How does a binder grip a surface where exposed hydrophobic side chains sit among charged ones? This site on thiamine pyrophosphokinase from Flammeovirga mixes a tryptophan-bearing helix with an acidic loop and neighbouring strands. Covering its oily parts also takes water away from polar groups, which then need new partners. The binder here is a nanobody (VHH), whose three variable loops are called CDR1, CDR2 and CDR3.

Target sequence: MSSHHIVRDDQEPAVLVLHIDEANLEYIQSLLEWSPIVIAVEETLEKLLSMDIKVDWVLVRESYLEKARILMQNQVPYKLEILLHEELNDAFNWLKTEGHKAVNVILKEFSKEQESFFLKQDYLKTVVTFFENKRGIIAKQDKYEKWLKKGVSLLFKAERTENLNHTQGDIWEVKEDGMIIIDAQPPYFVFEYLT

Starting nanobody: QVQLVESGGSLVQPGGSLRLSCAASGRTSSLSSMGWFRQAPGKEREFVAAINFLAEFINYADSAKGRFTLSRDNTKNTVYLQMNSLKPDDTAVYYCAAKVPGRGRIGPDGMDYWGQGTQVTVSS

This is the structural model for those sequences.
């Protein structure tokens, strides 16, 4: 028996909002211009709704279910699931079950545990993260290449680079307009500071 | 501010292939999207395909999915539309378009910059 053709490969990536504040609101709204599915959790549901943002999927603890239903009563359609384990794990499993292949994850912080989770999952083809004015992508090949303007700051760990000046810690700055190259053992995150 | 120049439009037989390119110049670093729209005679301009630079994702209209592939080189300055299995219904002027954040939803009314268009004709 043949599997269903997965039309969901061309759907706009979902936006999983694990944190929302004044610092990341503009970034979130830029993603919404593409009309993605917006996924809220217990911490973010009320804030998103108060900002007149349409929420499509709600993932909350069972103890919060009745409050979530009341908050969503004037906004249909939506889907609601009970949080059974951990927000990232449960949200990614939900995305997998629904056939989504890509997600933007809006975070308050970027822990080692979260990094490990993102790097080890093998279903979602594209995972883009955002925290503290940094947009993170996963480099999946030994060589990561991107054209960037002089002065753009990046955060990553690498063995060798081209067209990048090390400044401090794991922070690098583009030396000249043009291609940058990062050589490192994949997979790893590359964060671009947004200006 | 940003200028877009399309090329590659041509006459092609049904079932054939064609590659369009769009070169961007100017302040391209502020772009959140680049892509393609098309307008057939007597019809409204419609979305074909675009790159969402923030999400690292390429969106295709239903009519393009499976037949067209949007790509770019290793820079943000040039995008390509590879069109395979062309049909007479694909005959249109193809426009490159680009968007900056904050101007509304992606679509004909929400794009900030347009090229002059390149004609694609698929002979019946």
């Amino acid at each position: 028996m043949s599997s269903h053709h997965i039309v969901r490969d061309d759907q706009e990536p979902a936006v999983l909002v694990l944190h929302i504040d004044e610092a990341n609101l503009e970034y979130i709204q830029s993603l919404l211009e593409w009309s993605p599915i917006v996924i809220a959790v217990e911490e973010t549901l009320e804030k998103l709704l108060s900002m007149d943002i349409k929420v499509d999927w709600v993932l909350v603890r069972e103890s919060y279910l009745e409050k979530a239903r009341i908050l969503m009563q004037n906004q249909v359609p939506y889907k609601l699931e009970i949080l059974l384990h951990e927000e990232l794990n449960d949200a990614f499993n939900w995305l997998k079950t629904e056939g989504h292949k890509a997600v933007n994850v809006i975070l308050k912080e970027f822990s080692k545990e979260q990094e490990s989770f993102f790097l080890k999952q093998d279903y979602l083809k594209t995972v883009v993260t955002f925290f503290e004015n940094k947009r993170g992508i996963i480099a999946k090949q030994d060589k990561y290449e991107k054209w960037l303007k002089k002065g753009v700051s990046l955060l990553f760990k690498a063995e060798r680079t081209e067209n990048l000046n090390h400044t401090q810690g794991d922070i690098w700055e583009v030396k000249e307009d043009g291609m940058i190259i990062i050589d490192a053992q994949p997979p790893y995150f590359v964060f671009e500071y947004l200006t | 501010q940003v200028q877009l120049v399309e090329s590659g439009g041509s006459l092609v037989q049904p079932g054939g292939s064609l590659r369009l390119s769009c070169a961007a110049s100017g302040r391209t670093s502020s772009l959140s999207s680049m892509g393609w729209f098309r307008q057939a005679p007597g019809k409204e301009r419609e979305f074909v395909a675009a790159i969402n630079f923030l999400a690292e994702f390429i969106n295709y209209a239903d009519s393009a999915k499976g037949r067209f592939t949007l790509s770019r080189d290793n820079t943000k300055n040039t995008v390509y539309l590879q069109m395979n299995s062309l049909k007479p219904d694909d005959t249109a002027v193809y426009y490159c378009a680009a968007k900056v954040p904050g101007r509304g939803r992606i679509g004909p009314d929400g794009m900030d910059y347009w090229g002059q268009g390149t004609q694609v004709t698929v002979s019946s």

Residues are numbered sequentially along each chain, without an antibody numbering scheme. Every structure and outcome here comes from a computational model, so the effects are plausible predictions that no experiment has checked. Each design is made from the current lead and compared with it, beginning with the starting nanobody.

## Design 1: F57H

What happens when F57H puts a polar ring in CDR2? Predicted binding is essentially unchanged. Binder F57 rests against target D10, Q11, E12, P13 and A102. Histidine loses A102 but keeps the rest and hydrogen-bonds to the backbone of D10 and Q11, while binder E56 gains packing against target R135. The gains and losses may cancel, and the starting nanobody remains the current lead.

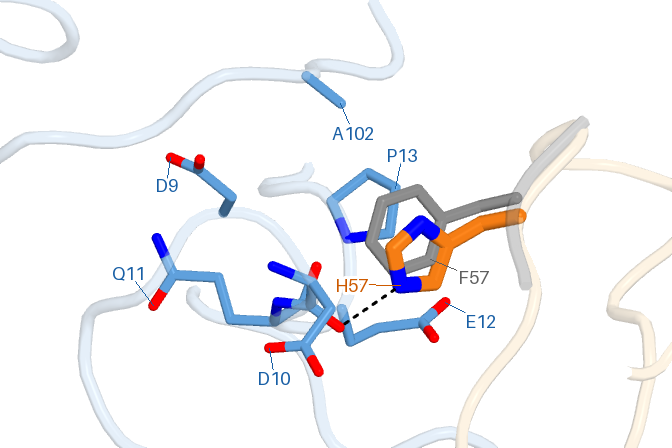
F57H beside target D9 to P13 and A102, with the old side chain in gray, the new one in orange and target residues in blue. Throughout, dashed lines are the polar contacts of just the one model drawn; some don't hold up in repeat predictions, and the text doesn't count them.

## Design 2: R103S

How does R103S, which trades a long cationic side chain in CDR3 for a small polar one, fare? It is predicted to boost binding. Both residues hydrogen-bond to target E33 through their own backbone, so the contacts do not explain the gain, though they suggest that arginine's side chain is dispensable. R103S is carried forward in the current lead.

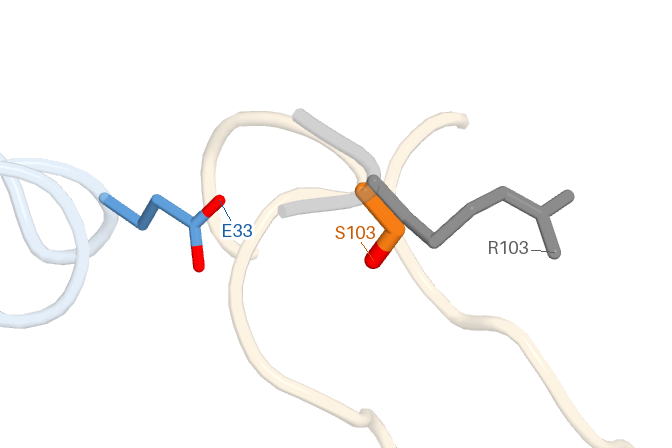
R103S next to target E33.

## Design 3: S33T+A55V

What does S33T+A55V do by adding branched side chains to CDR1 and CDR2? The pair is predicted to diminish binding sharply. In the current lead, binder S33 lies against target W34, and binder A55 against target P13. The variant cannot be placed reliably on the target. Either position may lack room for branching, but the two effects cannot be separated.

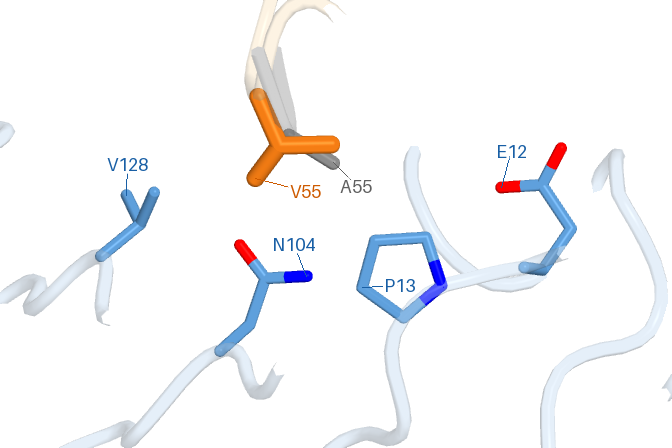
A55V among target E12, P13, N104 and V128.

## Design 4: S32Y+I51G

And S32Y+I51G, which enlarges a CDR1 side chain and removes one from CDR2? This design is predicted to bind much more weakly. Binder S32 and I51 only graze target W34, and the variant has no dependable binding mode, so direct contacts explain little. Tyrosine might crowd its surroundings, or glycine might loosen CDR2.

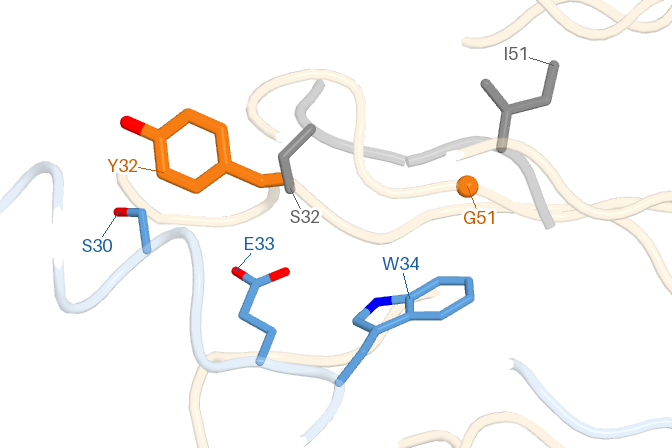
S32Y+I51G with target S30, E33 and W34.

## Design 5: N52M

What follows when N52M replaces a CDR2 amide with a flexible, nonpolar chain? The mutation is predicted to diminish binding greatly. Binder N52 hydrogen-bonds to target E12 while lying against target W34, serving both kinds of chemistry at this site. Methionine is longer and cannot donate that bond, which may be why no convincing complex emerges.

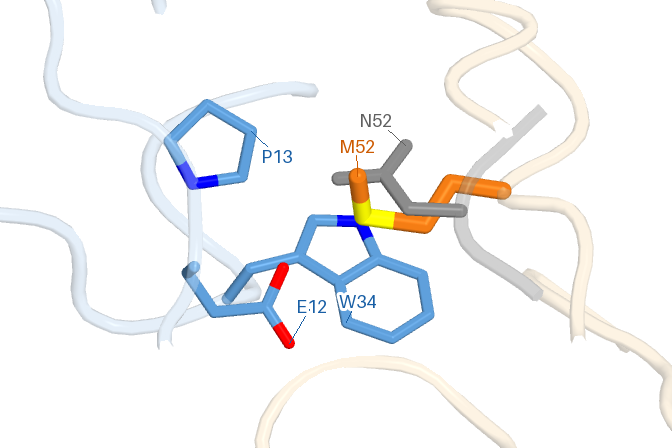
N52M near target E12, P13 and W34.

## Design 6: N52I+A55I

How does CDR2 respond to the isoleucines of N52I+A55I? The nanobody is predicted to bind far more weakly, and its placement becomes uncertain. The mutations remove the amide that bonds to target E12 and add bulk where alanine meets target P13. Either could be responsible, although N52M suggests that losing the asparagine may be enough.

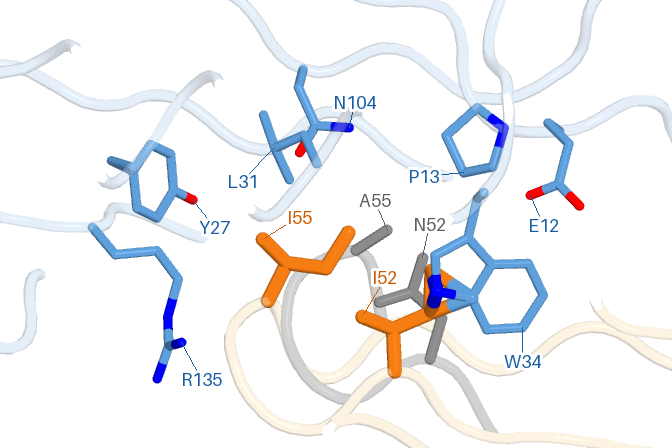
N52I+A55I amid target residues including E12, P13, L31 and W34.

## Design 7: N52Q

What if N52Q keeps the amide and lengthens its reach by one carbon? It is predicted to diminish binding severely. The model finds no trustworthy arrangement for the complex. Glutamine has the chemistry to bond to target E12, so the result suggests that asparagine's exact length matters in the space between target E12 and W34.

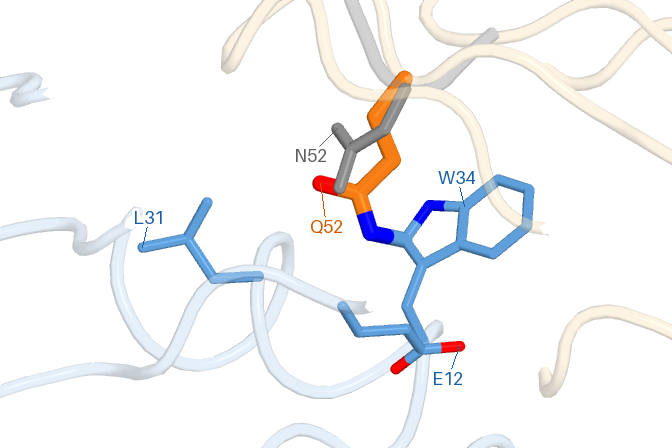
N52Q with target E12, L31 and W34.

## Design 8: A50I

What comes of A50I, a larger hydrophobic residue at the start of CDR2? The design is predicted to bind much more weakly. Isoleucine still touches target W34, as alanine does, but binder E56 loses its contact with target I137. The extra bulk may push the loop out of its fit, so a greasier neighbour for a tryptophan need not be a better one.

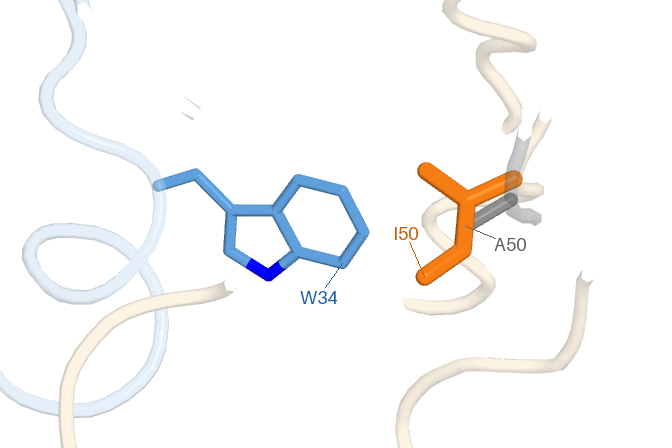
A50I beside target W34.

## Design 9: N52E

How does N52E, which brings a negative charge into CDR2, turn out? It is predicted to diminish binding by a wide margin. No reliable complex is available to inspect, but a carboxylate would lose asparagine's hydrogen bond to target E12 and could repel that residue. Since neutral replacements also fare badly, poor fit beside target W34 may matter as well.

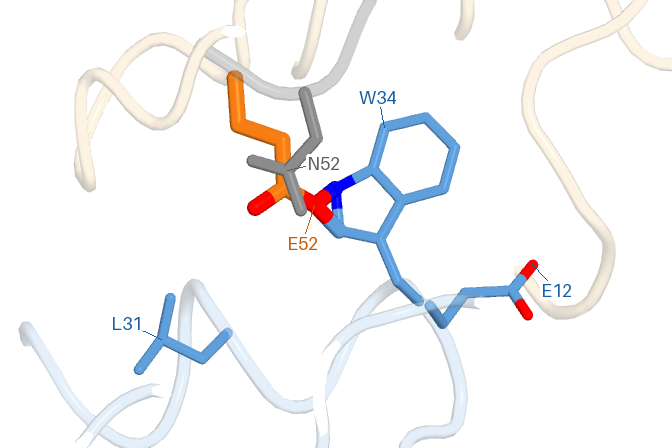
N52E alongside target E12, L31 and W34.

## Design 10: G104W

What is the effect of G104W, going from the smallest residue to the largest in CDR3? The variant is predicted to bind far more weakly. Binder G104 belongs to a stretch of backbone that hydrogen-bonds to target E33. With tryptophan there, the nanobody has no well-defined position, perhaps because the loop needs glycine's small size or conformational freedom to curl around the glutamate.

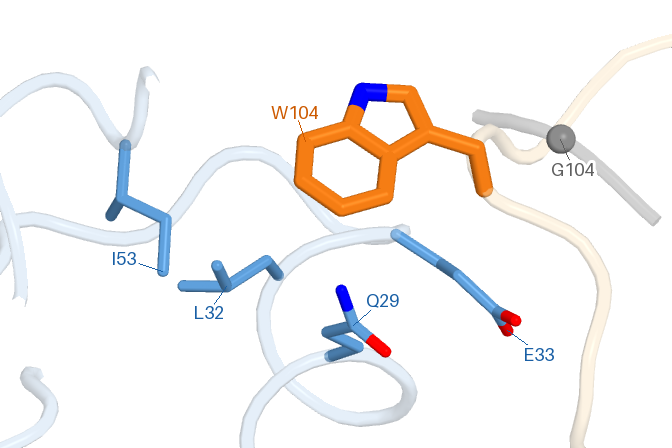
G104W with target Q29, L32, E33 and I53.

## Design 11: F57K+P101H

What about F57K+P101H, which alters CDR2 and CDR3 together? The combination is predicted to diminish binding steeply, leaving no credible bound structure. In the current lead, binder F57 covers target Q11, E12, P13 and A102, while binder P101 only brushes target S30 and E33. The cost could come from losing the flat ring, from losing proline's restraint on CDR3, or from both.

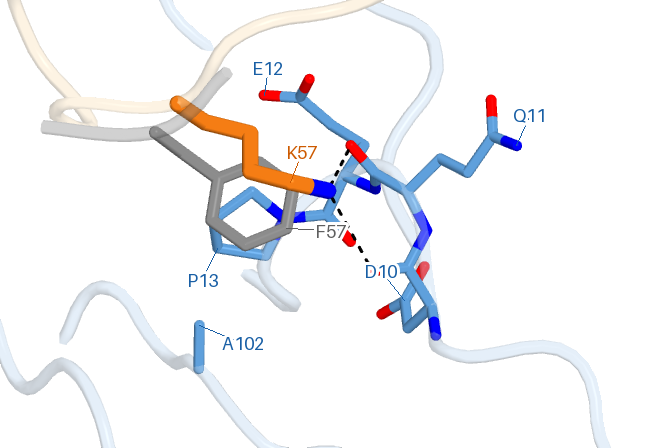
F57K near target D10 to P13 and A102.

## Design 12: N59W

Where does N59W, a large aromatic residue at the end of CDR2, leave the nanobody? It is predicted to bind much more weakly. Like binder N52, N59 hydrogen-bonds to target E12 and leans on target W34. The variant's placement is unresolved, but an indole probably cannot reproduce the small amide's bond in the same space.

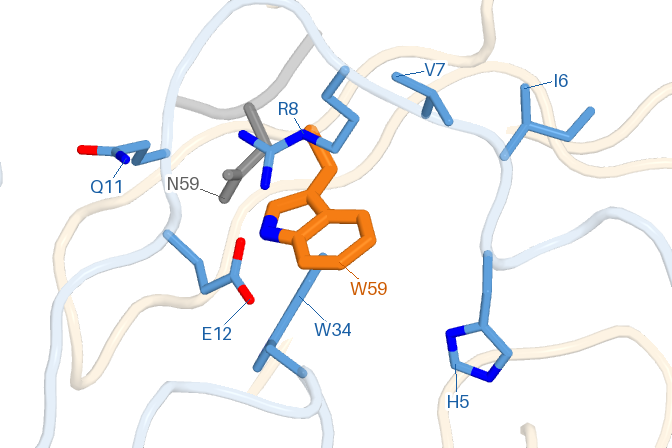
N59W with target H5 to R8, Q11, E12 and W34.

## Design 13: F57H

What does F57H do with R103S already in place? Here it is predicted to boost binding. Histidine keeps phenylalanine's contacts with target Q11, E12 and P13, gives up target A102 and adds a hydrogen bond to the Q11 backbone. The nanobody also shifts on the target.

A ring that both packs and hydrogen-bonds plausibly suits this polar loop. Yet similar bonding brings no gain in design 1, so the benefit seems to depend on the surrounding sequence or the altered seating. F57H joins R103S in the current lead.

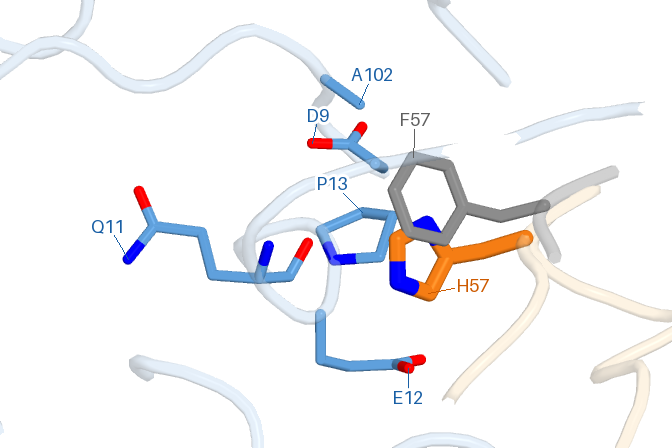
F57H beside target D9, Q11, E12, P13 and A102.

## Design 14: N52Y+G104A

How does N52Y+G104A, adding a ring to CDR2 and a methyl group to CDR3, compare? It is predicted to diminish binding drastically. Binder N52 normally engages target E12 and W34, and the backbone of binder G104 bonds to target E33. The variant yields no reliable complex. Earlier substitutions make N52Y a likely cause, and the effect of G104A alone stays unknown.

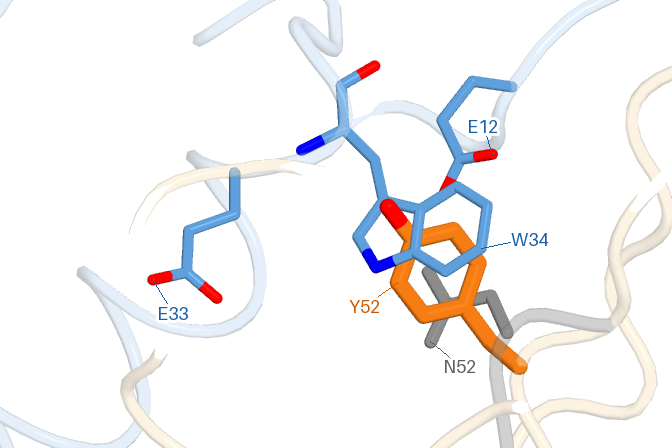
N52Y, with the variant laid onto the earlier design's pose, near target E12, E33 and W34.

## Design 15: I51D+D112N

What results when I51D+D112N adds an acid to CDR2 and removes one from CDR3? The design is predicted to bind more tightly. Binder position 51 only skims target W34 before and after, and position 112 has no lasting contact with the target. Elsewhere, framework residue N74 gains contact with target M179.

The mutated residues' own contacts do not account for the gain. An indirect effect on loop shape is possible, but neither mutation can be credited alone. Both pass into the current lead.

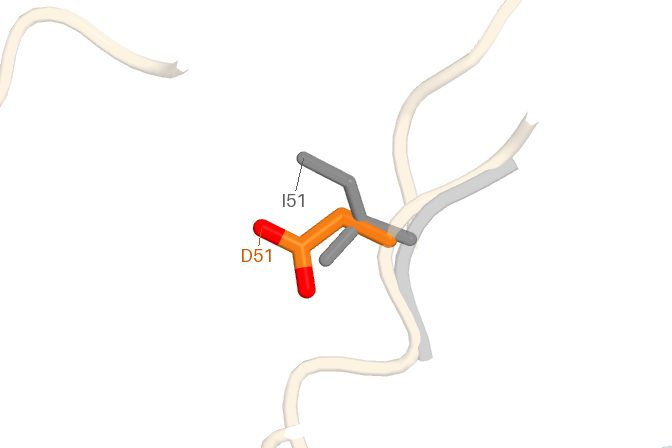
I51D, with no target residue close enough to be drawn.

## Design 16: L54D+S103T

What happens with L54D+S103T, an acid in CDR2 and an extra methyl group in CDR3? The pair is predicted to diminish binding. Binder L54 nestles against target Y27 and L31. Aspartate keeps Y27 and the backbone hydrogen bond to target R135 but loses L31, and binder A55 parts from target P13. Binder T103 preserves serine's backbone bond to target E33. The lost packing suggests that a charge suits the hydrophobic patch poorly, although L54D is not tested alone. Neither mutation is kept.

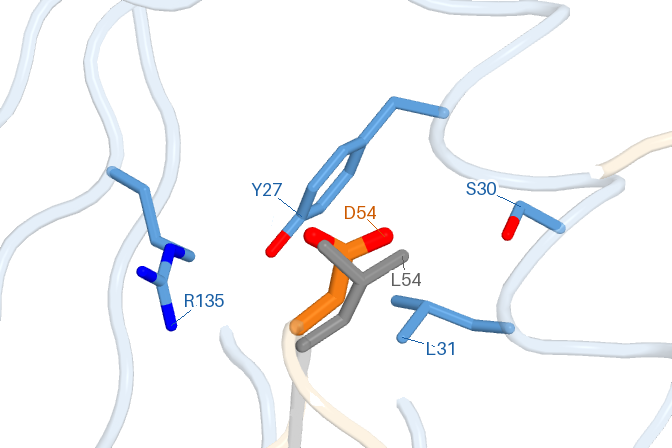
L54D among target Y27, S30, L31 and R135.

## What does this target want from a binder?

The best design overall is design 15, which carries I51D+F57H+R103S+D112N and is predicted to bind far more tightly than the starting nanobody. Its interface is modelled with confidence.

Final sequence: QVQLVESGGSLVQPGGSLRLSCAASGRTSSLSSMGWFRQAPGKEREFVAADNFLAEHINYADSAKGRFTLSRDNTKNTVYLQMNSLKPDDTAVYYCAAKVPGSGRIGPDGMNYWGQGTQVTVSS

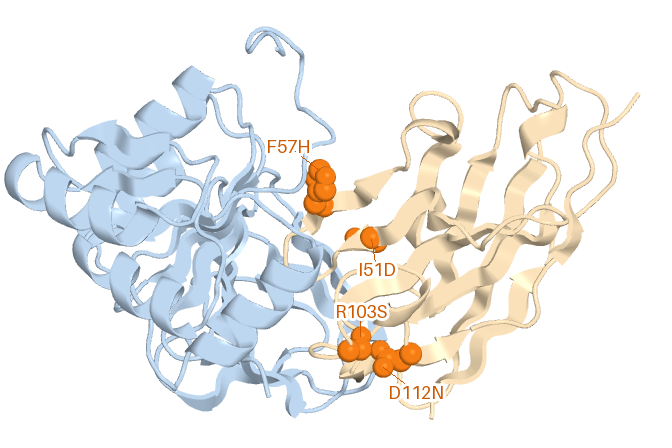
The whole final complex, with the target in pale blue, the binder in pale orange and side chains that differ from the start as orange spheres.

The predictions favor compact residues around target W34 and E12. Binder S33 and A50 fit against the tryptophan along with I106, while the short amides of N52 and N59 touch it and hydrogen-bond to E12. Target E33 is held by a salt bridge from binder K99 and by the backbone of binder G102, S103, G104 and I106. In that loop, serine is favored over arginine at 103, and glycine is best retained at 104.

Around this core, the modelled interface uses hydrophobic binder L54 against target Y27 and L31, small A55 against target P13, and acidic E56 paired with target R135. With S103 present, the polar ring of binder H57 is favored along target D10 to P13, where binder K65 also forms a salt bridge with D10. I51D+D112N is favored as a pair, for unclear reasons.

The predictions argue most directly against replacing binder N52, even with glutamine, and against bulky residues at binder positions 50, 59 and 104. Branching at 33 or 55, an acid at 54 and lysine at 57 also call for caution, though that evidence comes only from paired mutations.